# Changing a minibinder against a MarR family regulator

Our target is a DNA-binding transcriptional regulator of the MarR family.

Here is its sequence: MTKTTGGTPGTPGTPGTAGTDDATATAERVWRRLRALVLEQNERRKETADALGMSFFRVKALRRIAAEPMRMSELAVELGSDRPYVTLVVDDLVKRGLVERNPHPTDRRSKIVTVTPDGKAAAARADAILSTPPDAVSALPPEDLAALDRITAVITAGD

And here is the starting binder: MDEKLKKLKKEVLDNLEKKDVDEVKYTIDKFFEYGYLIDALEIAEDVLEEYEFNPEEYKDELKEFKKYFKRLVNKIAKALQ

Predicted starting complex, target first:
């Protein structure tokens, strides 16, 4: 049975009048394009890693510490990583002069990791690179960019 | 400038392009054998990032490499103690 374009309101995929099947196919195509665009953000991550001279995993750790001082246990949770890995990462960031470890003032078995002035500057540089939109977004005609802004606001407001 | 280290890094990236996770792991193990412990961890992080950004292409490789990565981290941590 050949599917016709369109549909009866309510049931996706049911053969019928034009509209429902076309809208579903369009939404799936839009979603695939959006997903592809997000995956292309990989270029900004690579650019950031190159600019800072360290892996992007370490860039993520630095940015989280720069946002606020963190206990080692909190950083492990934030990075989805176990303590041995986080310790190695923080040790390297300390060696690079980007963060410091300090004893927690009220819990002697806990360490607080804070960003240094150099670390804050490096995190800000990373943020600037990562916030750069894909060239294709920046190159949109003004009316299309305004429409995209309006549409994405509607989509994310439904959270 | 350490030419041996540069050559090993290139070899990891070449094996990554060939989609040969066993050779990627083997090459990273050479870093450990030569004492390039922190470099081994960092190149392994780069491999993991690439697999995660291309999950439909590297689904099985990512699963296998995550297990290897945990073992590598523990091995390096023990060696540095």
């Amino acid at each position: 049975m050949t599917k016709t374009t369109g549909g009866t309101p309510g049931t996706p995929g049911t053969p019928g009048t034009a509209g429902t099947d076309d809208a579903t196919a369009t939404a799936e195509r839009v979603w695939r394009r959006l997903r592809a665009l997000v995956l292309e953000q990989n270029e900004r991550r690579k650019e950031t890693a190159d600019a800072l001279g360290m892996s992007f995993f370490r860039v993520k750790a630095l940015r989280r510490i720069a946002a606020e001082p963190m206990r080692m246990s909190e950083l492990a949770v934030e990075l989805g990583s176990d303590r041995p890995y986080v310790t190695l990462v923080v040790d390297d960031l300390v060696k690079r002069g980007l963060v410091e470890r300090n004893p927690h003032p009220t819990d002697r078995r806990s360490k607080i990791v804070t960003v240094t002035p150099d670390g804050k500057a490096a995190a800000a540089r990373a943020d600037a690179i990562l916030s750069t939109p894909p060239d294709a977004v920046s190159a949109l005609p003004p009316e299309d960019l305004a429409a995209l802004d309006r549409i994405t606001a509607v989509i994310t407001a439904g959270d | 400038m350490d030419e041996k280290l540069k050559k090993l890094k290139k070899e990891v990236l070449d094996n990554l392009e060939k989609k040969d996770v066993d050779e990627v792991k083997y090459t990273i193990d050479k870093f450990f054998e030569y004492g390039y412990l922190i470099d081994a961890l960092e190149i392994a992080e780069d491999v993991l990032e690439e697999y995660e950004f291309n999950p439909e292409e590297y689904k099985d490789e990512l699963k296998e490499f995550k297990k290897y990565f945990k073992r590598l981290v523990n091995k390096i941590a023990k060696a540095l103690q």

Every structure and every shift in binding we discuss is a computer prediction, not a measurement.

## Round 1: D46->L

Following D46->L, predicted affinity is about the same as for the starting design, our template until something beats it. The aspartate, on binder helix 3, only grazes target S55, and leucine finds no lasting partner. Binder E49 gains hydrogen bonds to the backbone of target F56 and F57, without evident benefit. We keep D46.

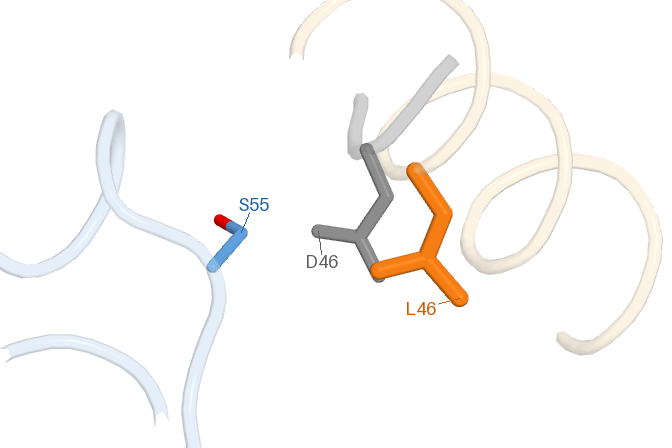
D46->L beside target S55, with the old side chain gray, the new one orange and the target's residues blue. Only one of the repeated predictions is pictured each time, with dashes for its possible hydrogen bonds; only those that persist from model to model count as bonds in the text.

## Round 2: E45->V

E45->V, also on helix 3, is predicted to reduce affinity. The glutamate rests against target S55 and Y85, hydrogen-bonds to both, and forms a salt bridge with target R58. With valine, the binder cannot be placed reliably, probably because a hydrocarbon side chain supplies none of those polar links. E45 stays.

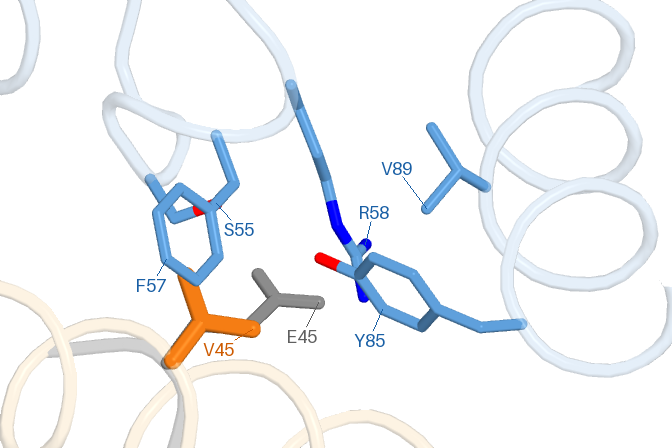
E45->V, laid onto the template's pose, among target S55, F57, R58, Y85 and V89.

## Round 3: F53->Y

The prediction places F53->Y about level with the template. Either ring, farther along helix 3, lies against target N42 and R45, so tyrosine's hydroxyl seems to add little. The template is unchanged.

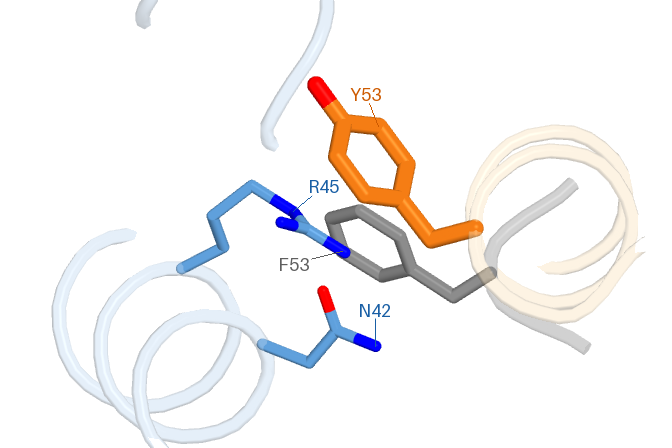
F53->Y next to target N42 and R45.

## Round 4: E42->H, E49->K and F53->Y

Together, E42->H, E49->K and F53->Y yield a looser predicted binder, and we drop them. In the template, binder E42 hydrogen-bonds to the backbone of target S55 and pairs with target R96, while binder E49 pairs with target R45. The variant has no dependable placement. Removing acids that face arginines is a plausible cause, though we cannot apportion the blame.

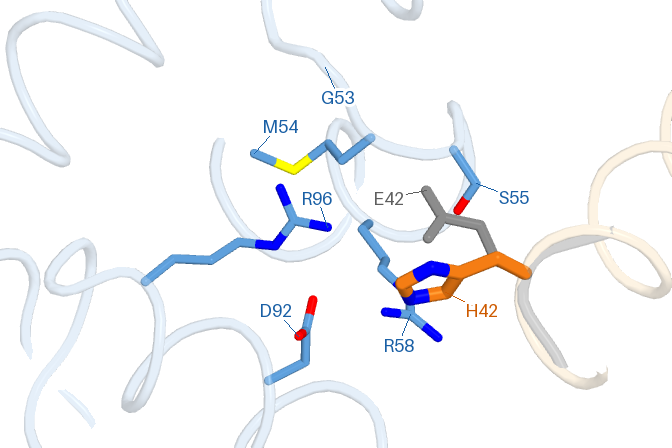
E42->H, laid onto the template's pose, near target M54, S55, R58, D92 and R96.

## Round 5: I38->N

Set I38->N against the template, and predicted binding is far better. Isoleucine, on helix 3, merely brushes target R58 and D92, whereas asparagine hydrogen-bonds to both. Why might that suit this spot? An amide can accept a hydrogen bond from arginine while donating one to aspartate. Binder E45 also settles against target R58. This becomes our template.

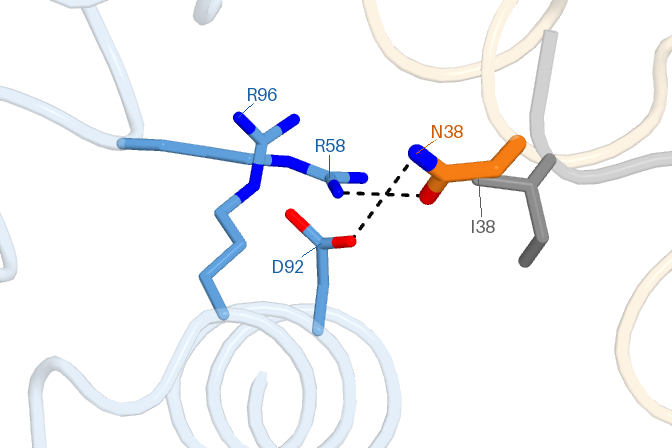
I38->N with target R58, D92 and R96.

## Round 6: E17->K, F31->M and L80->R

Combining E17->K, F31->M and L80->R makes predicted binding stronger. Binder positions 17 and 31, on helices 1 and 2, have no persistent target contact before or after. On helix 4, L80 hardly reaches target L88, while R80 lies against it, as binder I76 now does too. Better packing around that leucine may explain the gain, but no change is tested alone. We carry all three forward.

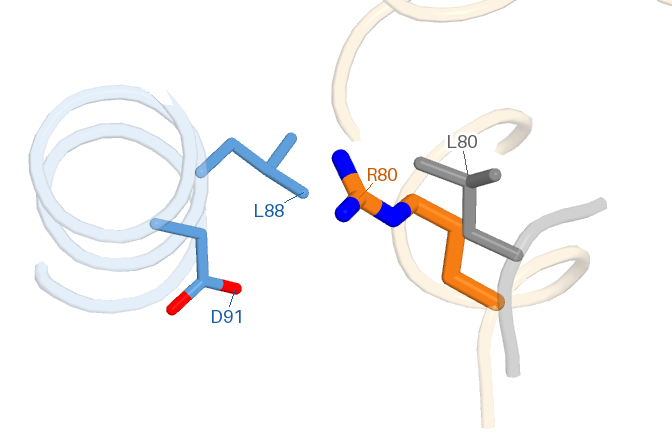
L80->R near target L88 and D91.

## Round 7: L41->V, E45->Y and D46->S

Following L41->V, E45->Y and D46->S, predicted affinity falls sharply. Along helix 3, L41 nestles against target Y85 and L88, E45 holds its polar network, and D46 leans on target S55. The variant's position becomes uncertain. Losing E45 could be enough, given round 2, although the shorter valine may also cost packing. We keep none of these.

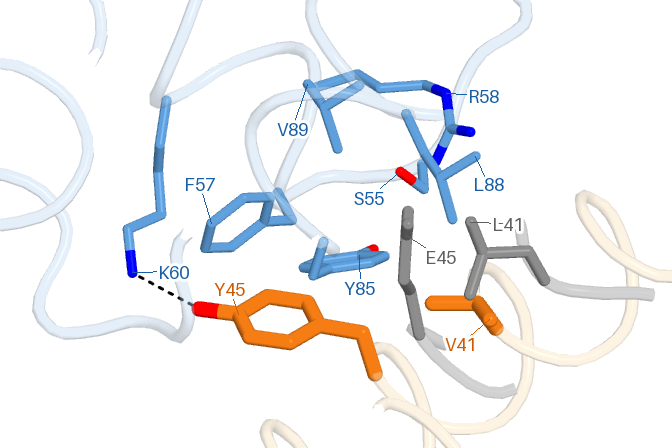
E45->Y and L41->V among target S55, R58, Y85, L88 and their neighbors.

## Round 8: E50->R

E50->R is computed to be a roughly affinity-neutral change. The glutamate on helix 3 forms a salt bridge with target K46, while arginine just skims target N42. Binder E42 loses a bridge to target R58, and binder F53 gains contact with target V38. The K46 pairing therefore looks dispensable, but with nothing gained, E50 stays.

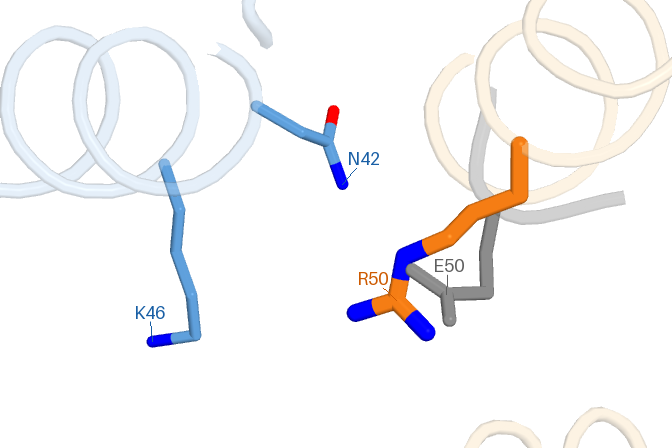
E50->R beside target N42 and K46.

## Round 9: E42->Q, E45->Q and D46->S

Modelling puts E42->Q, E45->Q and D46->S far below the template. Both glutamates pair with target R58, E42 also pairs with target R96, and binder D46 touches target S55. The variant finds no convincing binding position. Glutamine keeps glutamate's length but not its charge, which suggests that charge matters here, though the serine may contribute. We discard the set.

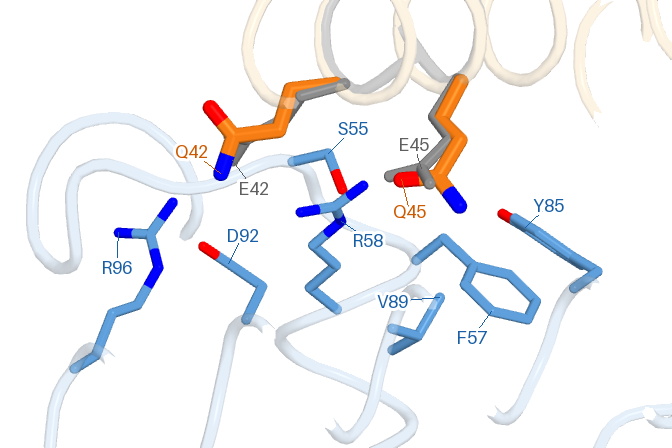
E42->Q and E45->Q, laid onto the template's pose, around target S55, R58, Y85 and R96.

## Round 10: E42->D

E42->D yields a binder expected to hold the target more loosely. Aspartate keeps the backbone hydrogen bond to target S55 and the bridge to target R58, and escapes the like charge of target D92. But it loses the bridge to target R96 and the packing against target M54 and R58. Reach apparently matters alongside charge, so we retain glutamate.

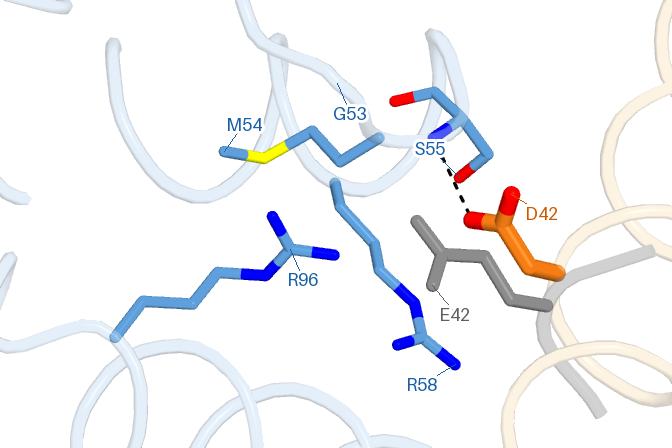
E42->D with target G53, M54, S55, R58 and R96.

## Round 11: F53->G

Compared with the template, F53->G comes out better in predicted binding. Phenylalanine lies against target L39, N42 and R45, while glycine makes no sustained contact. The contacts do not explain this gain. We take glycine into the template.

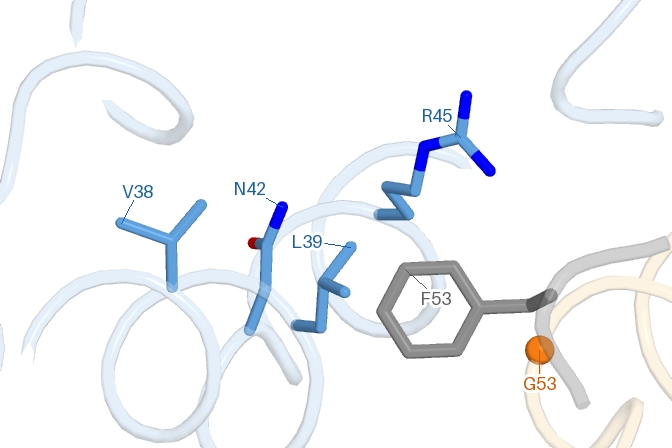
F53->G near target V38, L39, N42 and R45.

## Round 12: E42->F

E42->F makes modelled binding much weaker. The ring still rests on target R58, but glutamate's salt bridges and its hydrogen bond to target S55 are gone. Notice how the damage spreads: binder N38 loses its hydrogen bond to target R58, binder E45 its packing there, and binder E50 its bridge to target K46. A bulky, uncharged group seems to unsettle the whole network. E42 stays.

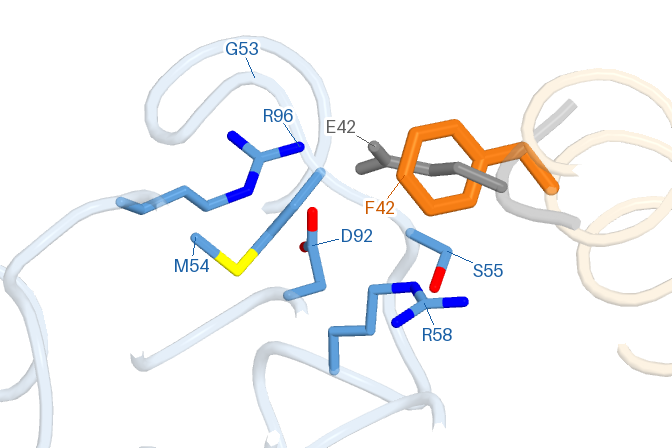
E42->F among target M54, S55, R58, D92 and R96.

## Round 13: N38->V

After N38->V, expected affinity drops steeply. Asparagine's hydrogen bonds to target R58 and D92 give way to glancing contact. Like the original isoleucine, valine has no polar group to offer these charges, which probably explains the loss. We keep N38.

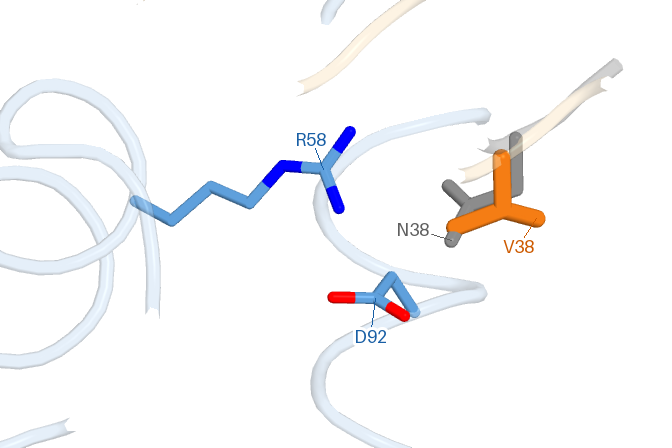
N38->V beside target R58 and D92.

## Round 14: N38->R

N38->R is predicted to be a strongly affinity-reducing change. Arginine gives up the hydrogen bonds to target R58 and D92 and ends up near target K95 and R96, where repulsion is likely. Binder E42 also loses its backbone hydrogen bond to target S55, and binder I76 comes off target L88. The template stands.

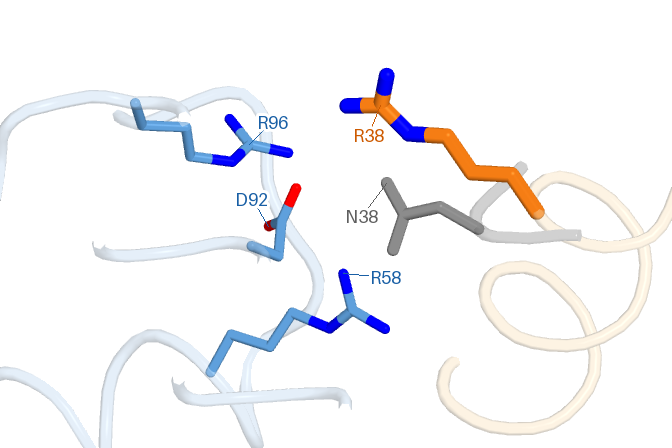
N38->R with target R58, D92 and R96.

## Round 15: E45->L

The prediction places E45->L far beneath the template. Glutamate ties together target S55, R58 and Y85, and with leucine no trustworthy arrangement emerges. Leucine is longer than the valine of round 2, yet both lose, pointing to the missing carboxylate as the shared problem. We keep E45.

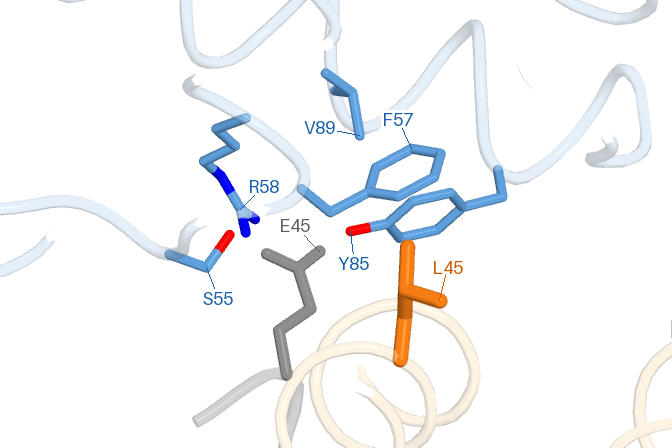
E45->L among target S55, F57, R58, Y85 and V89.

## Round 16: N38->H

N38->H yields a much looser predicted binder. Histidine only brushes target R58, D92 and R96, without asparagine's hydrogen bonds. Binder E42 no longer sits near the like charge of target D92, but it loses its bridge to target R58. Polarity alone seems insufficient without the amide's size and geometry. N38 remains.

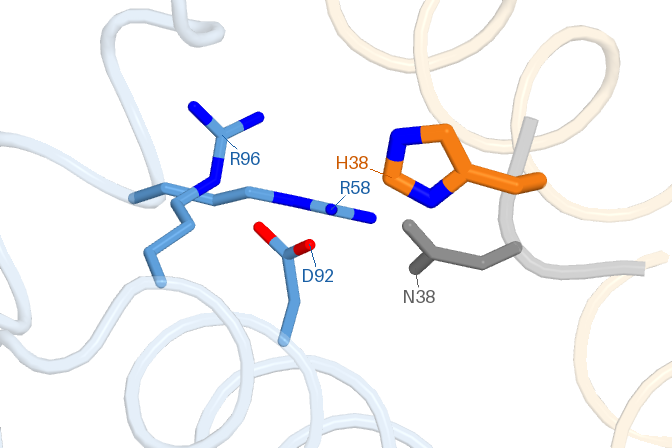
N38->H near target R58, D92 and R96.

## What this target wants from a binder

Our best design is the template from round 11, carrying E17->K, F31->M, I38->N, F53->G and L80->R. It is predicted to bind far better than the start, through a confidently modelled interface.

Here is its sequence: MDEKLKKLKKEVLDNLKKKDVDEVKYTIDKMFEYGYLNDALEIAEDVLEEYEGNPEEYKDELKEFKKYFKRLVNKIAKARQ

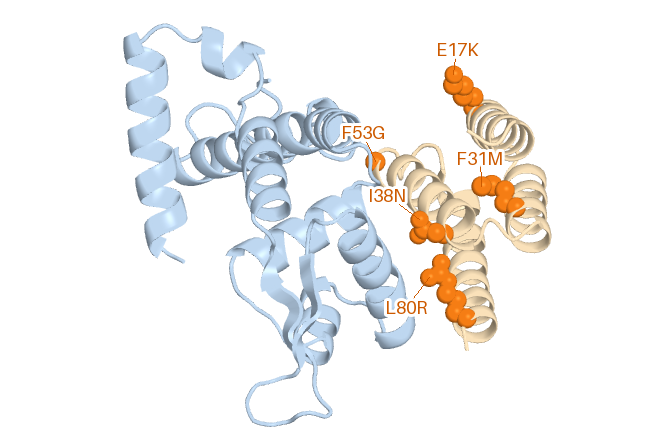
The whole final complex, with the target pale blue, the binder pale orange and the side chains that differ from the start as orange spheres.

So what should you take away? The predictions favor a polar cluster on binder helix 3, gathered around target R58. They favor asparagine at 38, linking target R58 and D92; glutamate at 42, long enough to engage target S55, R58 and R96; and glutamate at 45, joining target S55, R58 and Y85.

Beside that cluster, hydrophobic binder residues L41, F69, V73 and I76 cover target Y85 and L88, although none is tested alone. Binder E49 and E50 pair with target R45 and K46. The former is never changed alone, and the latter tolerates arginine. Binder position 46 tolerates leucine, and at 53 glycine is favored over phenylalanine for reasons we cannot see.

The predictions argue against hydrophobic, bulky or positive side chains at binder position 38, a shorter acid or an aromatic ring at 42, and hydrophobic replacements at 45. At this charged patch, they favor side chains that match their partners in both chemistry and reach.